Biochemist: The target is an RNA methyltransferase from Actinomycetota.

Target sequence: MAYDKDLAHRIRELLSGEQGVEEKAMFGGLAFLIGGNMALAASGQGGLMVRVHPDDTAKLLSREHVAPMVMAGREMRGWLRVGGAGLATKRQLRLWVNRGTDYAKSLPPKERGYASRRGRRST

Starting minibinder sequence: MPKTKEEILEELKRFVLRALRRELKRSGFPRKITDPRERNEAQRILFRLASREVDRLIREGKLTEDDSDMPDVLFDIWRDYENQ

All structures and outcomes here are computed predictions, untested by experiment.

What does the first step, D66N, do?

Structural biologist: The binder's loop residue Asp66 only grazes target Arg77. Predicted binding is essentially unchanged, so the starting design remains our template. Asn66 finds no steady partner, suggesting that this charge matters little here.

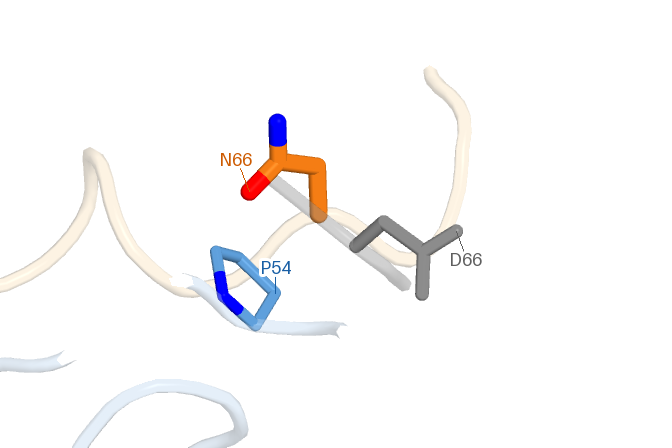
D66N near target Pro54, with the old side chain overlaid in gray, the new one in orange and the target in blue. These views use one predicted model apiece and draw its polar contacts as dashes; only those that persist from model to model count as bonds in the text.

Biochemist: What about S68V together with F75Y?

Structural biologist: Loop residue Ser68 skims target Pro54, Arg77 and Trp79, while Phe75, in the binder's third helix, rests against target Lys24, Met26 and Leu33. The modelled interface improves, and this becomes the template. Val68 makes no lasting contact; Tyr75 keeps the ring's partners and adds target Met38. The binder shifts, gaining hydrogen bonds from Gln43 to the target's Phe27 backbone and from Asp69 to target Trp79. Either change could be responsible.

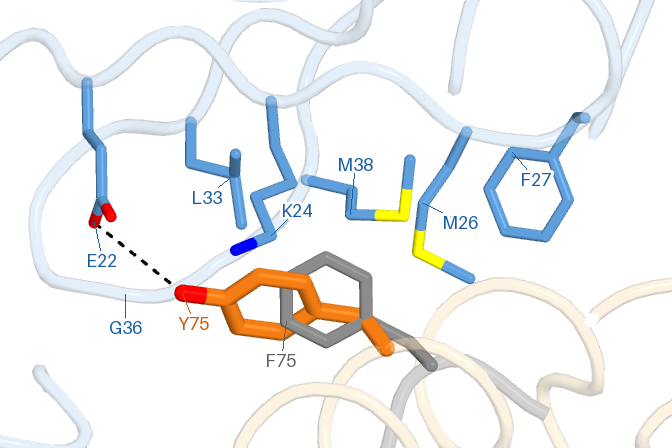
F75Y among target Lys24, Met26, Leu33 and Met38.

Biochemist: And D69Y, in the loop?

Structural biologist: Besides that hydrogen bond, binder Asp69 forms a salt bridge with target Arg51. The change is predicted to weaken binding greatly. Tyrosine hydrogen-bonds to both partners and touches target Gly78, but apparently cannot replace the negative charge.

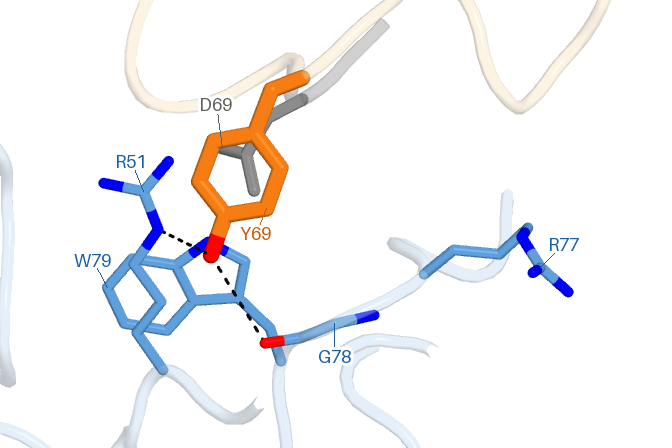
D69Y beside target Arg51, Gly78 and Trp79.

Biochemist: How does L74K fare?

Structural biologist: Leu74, in the third helix, lies against target Phe27. The modelled interface deteriorates sharply. Lysine meets target Met26 instead, the binder moves, and its Gln43 loses the bond to Phe27's backbone. A charge probably suits this greasy patch poorly.

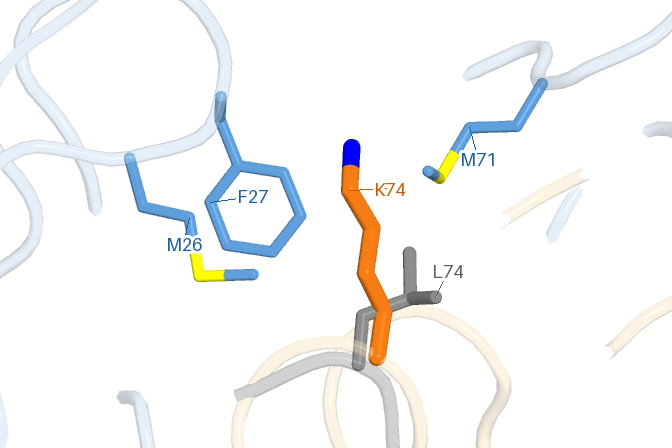
L74K near target Met26, Phe27 and Met71.

Biochemist: What happens with E65Q?

Structural biologist: Loop residue Glu65 hardly reaches target Arg74 and Arg77. Glutamine is predicted to strengthen binding and joins the template. It settles against Arg74 and hydrogen-bonds to the backbone of target Glu75, while binder Met70 and Pro71 gain methionine contacts. The amide may help because it can donate a hydrogen bond, which a carboxylate cannot.

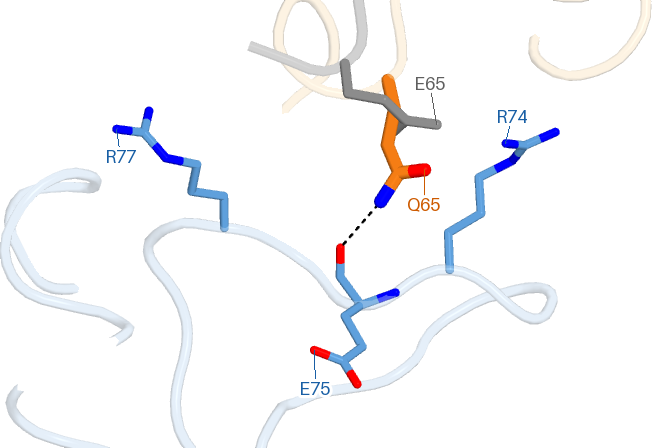
E65Q with target Arg74, Glu75 and Arg77.

Biochemist: What does D69F do?

Structural biologist: Binder Asp69 still pairs with target Arg51 and Trp79. Predicted binding is much weaker. Phenylalanine leans on both but offers neither salt bridge nor hydrogen bond, so packing alone seems insufficient.

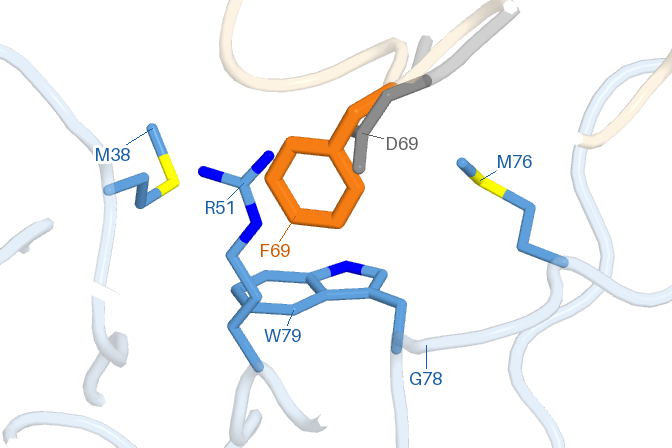
D69F near target Arg51 and Trp79.

Biochemist: And P71T with R79K, both in the third helix?

Structural biologist: Pro71 nestles among target Phe27, Met69, Met71 and Trp79; binder Arg79 just brushes target Lys110 and Glu111. The modelled interface deteriorates. In a shifted pose, Thr71 hydrogen-bonds to Trp79 but loses both methionines, and Lys79 has no stable partner. Lost nonpolar packing is a plausible cause, though the changes are not separated.

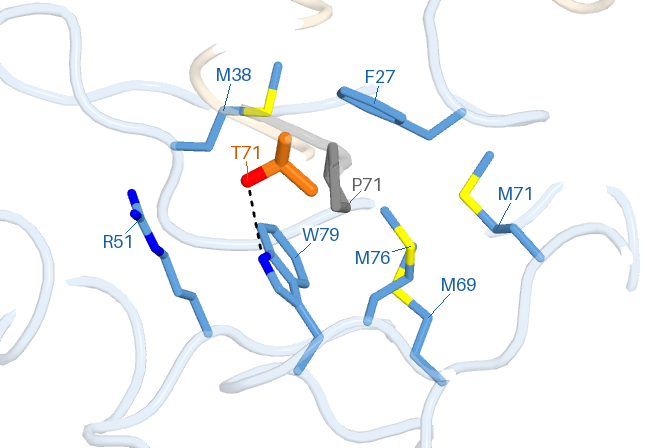
P71T among target Phe27, Met69, Met71 and Trp79.

Biochemist: What about L74V?

Structural biologist: This shortens the binder leucine touching target Phe27, and is predicted to weaken binding. Valine still reaches Phe27, but binder Gln65 and Met70 lose contacts while others form. Leucine's length may seat the binder better.

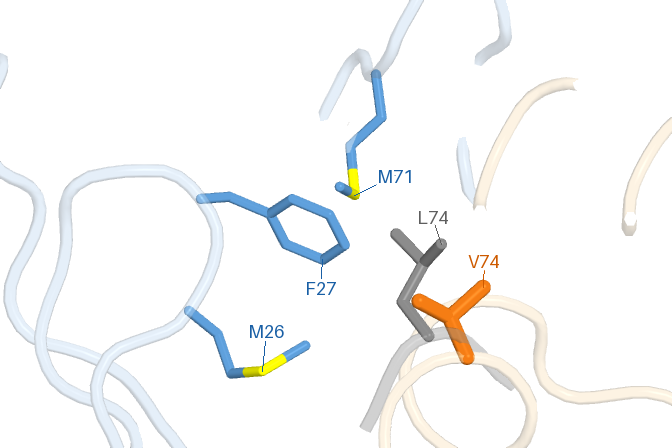
L74V beside target Met26, Phe27 and Met71.

Biochemist: Suppose Q65E and L74E come together?

Structural biologist: Binder Gln65 engages target Arg74 and the Glu75 backbone, and Leu74 meets target Phe27. The modelled interface deteriorates badly. Glu65 forms a salt bridge with Arg74 but lacks the backbone bond, while Glu74 stays against Phe27. Undoing an earlier gain and placing an acid against a nonpolar ring probably both cost something.

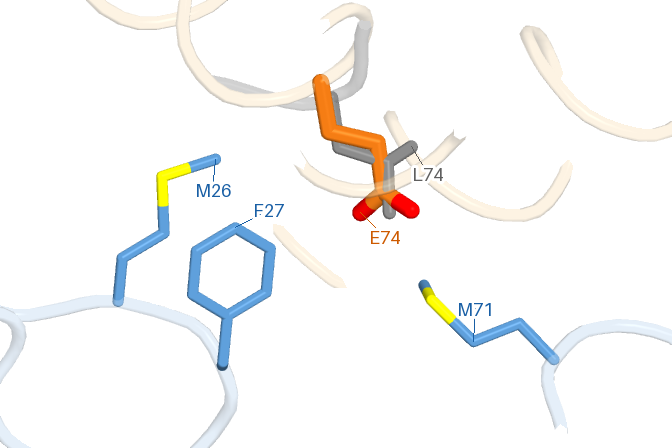
L74E with target Met26, Phe27 and Met71.

Biochemist: What comes of W78K?

Structural biologist: Trp78, in the binder's third helix, covers target Met26. Predicted binding weakens drastically. The variant cannot be placed reliably, so its contacts are unknown. Methionine sits well against aromatic rings, and lysine presumably cannot supply that broad surface.

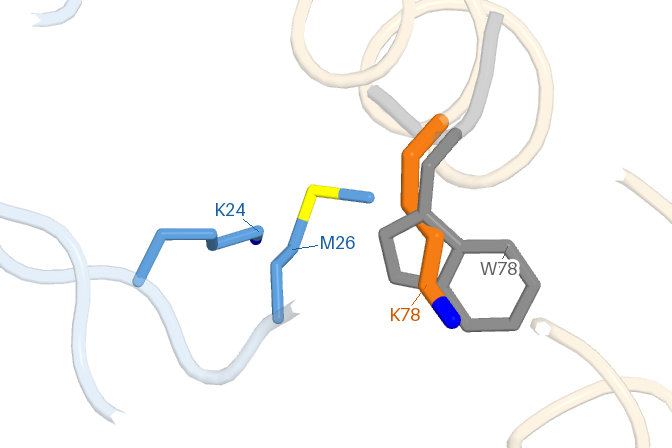
W78K overlaid on the template's pose, near target Lys24 and Met26.

Biochemist: And E82K, a turn further along?

Structural biologist: Binder Glu82 makes a salt bridge with target Lys24. Reversing the charge is predicted to weaken binding severely. No dependable pose emerges, but repulsion between the two lysines is a reasonable inference.

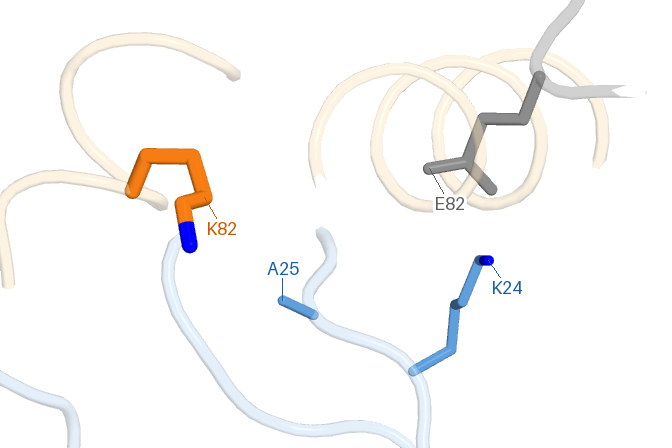
E82K overlaid on the template's pose, near target Lys24 and Ala25.

Biochemist: How about V68I with D69Y?

Structural biologist: In the binder's loop, Val68 grazes target Met76, and Asp69 holds target Arg51 and Trp79. The modelled interface deteriorates greatly. Ile68 has no steady contact, and Tyr69 lies against target Arg51, Gly78 and Trp79 without a salt bridge. D69Y was costly alone, making it the likelier cause.

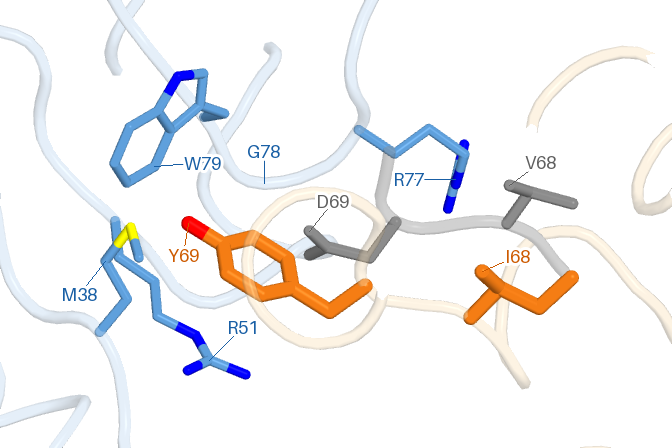
V68I and D69Y near target Arg51, Gly78 and Trp79.

Biochemist: What do Q43F and V68S do?

Structural biologist: Gln43, in the second helix, hydrogen-bonds to the target's Ala25 backbone and touches its Met26; Val68 only skims target Met76. The pair is predicted to weaken binding substantially. Phe43 rests on target Phe27, and Ser68 finds no regular partner. Phenylalanine's inability to make the backbone bond may explain this, though V68S could contribute.

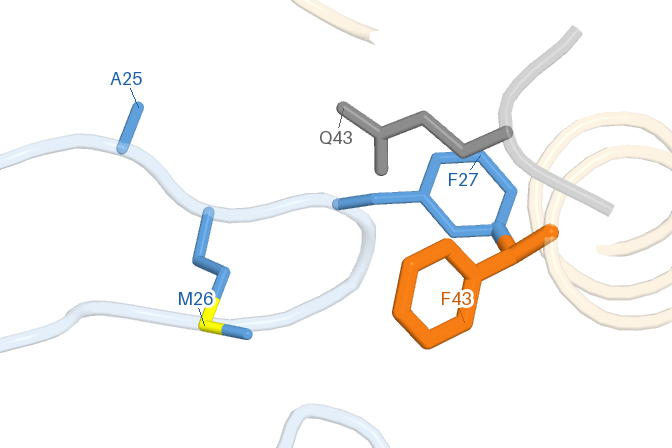
Q43F beside target Ala25, Met26 and Phe27.

Biochemist: What about D72Q?

Structural biologist: Asp72, in the third helix, forms salt bridges with target Arg51 and Lys110. The modelled interface improves, and the template takes this change. Gln72 hydrogen-bonds to Arg51 and to the backbone of target Gly36 and Met38, while binder Tyr75 gains a bond to target Glu22. The longer amide seems to reach a network worth more than the two salt bridges.

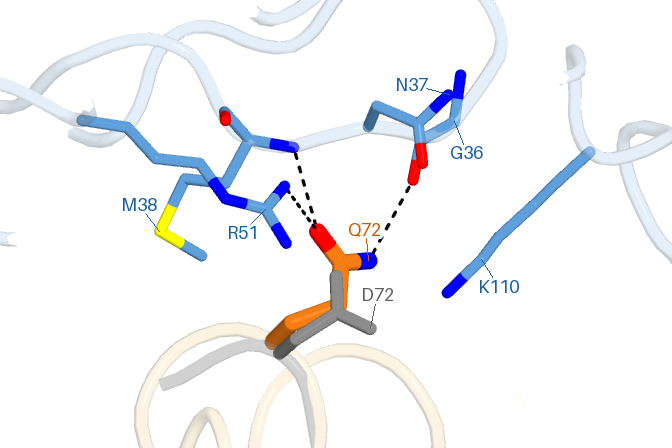
D72Q among target Gly36, Met38, Arg51 and Lys110.

Biochemist: And Q72E with Y75F?

Structural biologist: Binder Gln72 holds that network, and Tyr75 bonds to target Glu22 while touching Lys24, Leu33 and Met38. Binding is predicted to weaken a great deal. Glu72 restores both salt bridges but loses the backbone bonds; Phe75 keeps the packing but lacks the hydroxyl for Glu22. Either loss could matter.

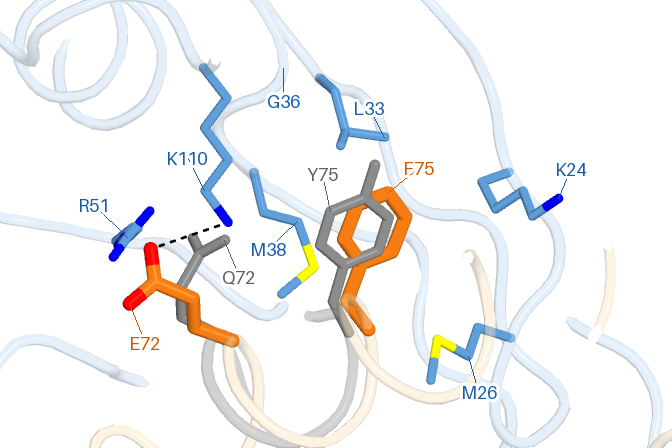
Q72E and Y75F with target Lys24, Met38, Arg51 and Lys110.

Biochemist: How does P71L turn out?

Structural biologist: Binder Pro71 sits against target Met69, Met71 and Trp79. With leucine, the modelled interface deteriorates severely, leaving no trustworthy pose. Proline's compact ring may both fit this hollow and shape the start of the third helix.

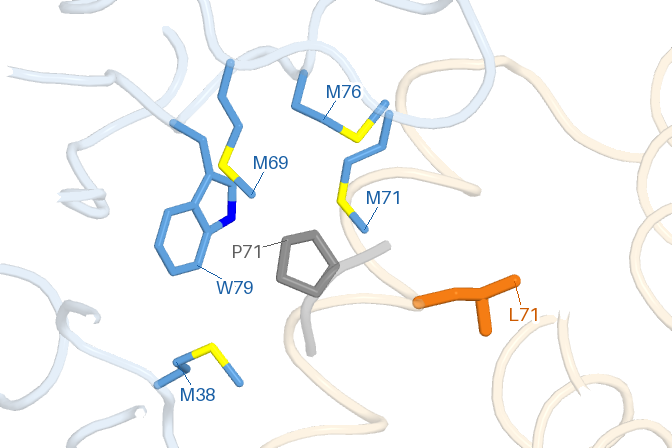
P71L overlaid on the template's pose, among target Met69, Met71 and Trp79.

Biochemist: And next door, M70D?

Structural biologist: The binder's Met70 touches the target's Met71. Aspartate is predicted to weaken binding. It gains a salt bridge with target Arg74 and contact with Met76, which apparently do not repay the lost packing between methionines.

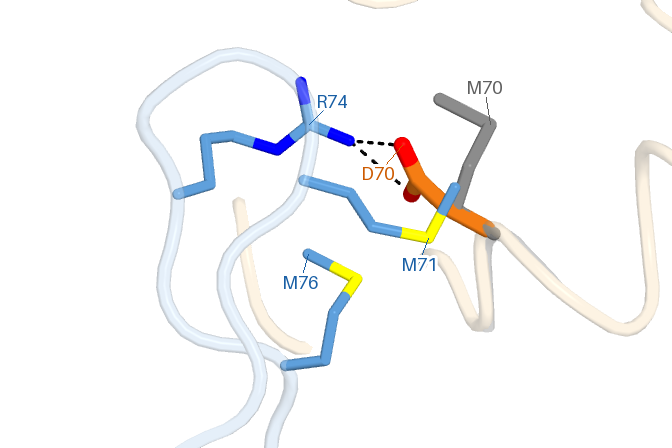
M70D near target Met71, Arg74 and Met76.

Biochemist: What does D69I give?

Structural biologist: Binder Asp69 has its salt bridge to target Arg51 and hydrogen bond to Trp79. The modelled interface deteriorates steeply. Isoleucine merely touches Trp79, and binder Gln43 and Gln65 each lose a bond to the target backbone. As with the aromatic replacements, the missing small acid is the likely reason.

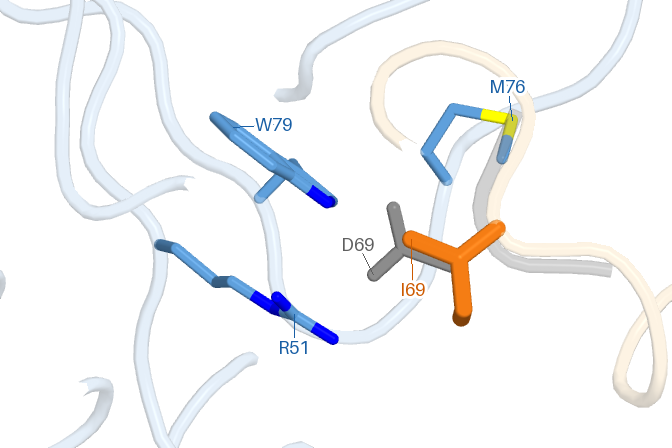
D69I beside target Arg51, Met76 and Trp79.

Biochemist: What about D55P with P71A?

Structural biologist: Asp55, in the second helix, forms a salt bridge with target Arg74, and Pro71 contacts target Met69, Met71 and Trp79. Predicted binding is far weaker, and the binder's placement is uncertain. Proline could distort the second helix as well as remove the bridge, and alanine offers less packing surface; this step cannot separate those effects.

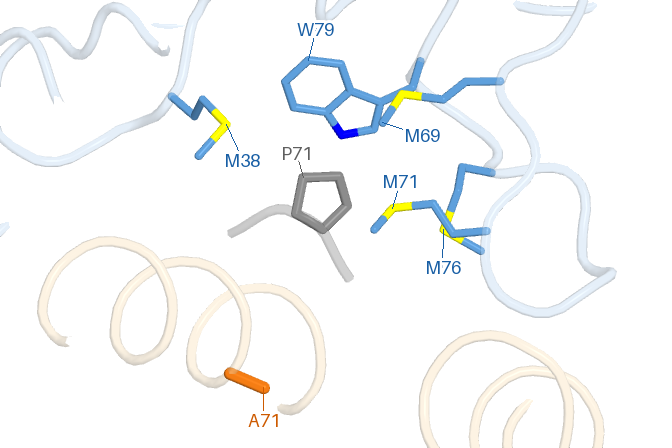
P71A overlaid on the template's pose, near target Met69, Met71 and Trp79.

Biochemist: Which design comes out best overall?

Structural biologist: The template carrying E65Q, S68V, D72Q and F75Y. Its interface is confidently modelled, and its predicted binding is much stronger than the starting design's.

Final sequence: MPKTKEEILEELKRFVLRALRRELKRSGFPRKITDPRERNEAQRILFRLASREVDRLIREGKLTQDDVDMPQVLYDIWRDYENQ

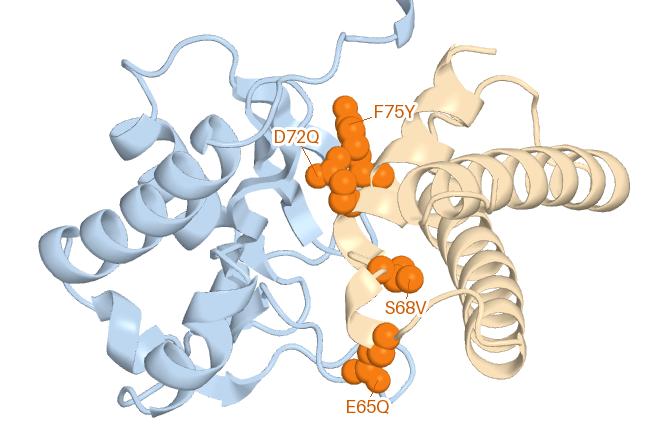
The final complex, with the target in pale blue, the binder in pale orange and the changed side chains as orange spheres.

Biochemist: So what does this target want from a binder?

Structural biologist: The predictions favor nonpolar packing from the binder's third helix: Met70 and a compact Pro71 against target Met71 and its neighbors, Leu74 against target Phe27, and Trp78 over target Met26. Tyrosine at binder position 75 offers both packing and a hydrogen bond, although its effect, like Val68's, is never isolated.

Around that core, they favor glutamines at binder positions 43, 65 and 72 that bond to the target's backbone, with the clearest evidence at 65 and 72. Acids are preferred at particular sites: Asp69 facing target Arg51, Glu82 facing target Lys24 and, less certainly, Asp55 facing target Arg74.

They disfavor bulky neutral residues at binder position 69, replacing Pro71, shortening Leu74, reversing Glu82's charge, and putting charges at 70, 74 or 78. An added salt bridge is not predicted to pay here when it displaces backbone hydrogen bonds or nonpolar packing.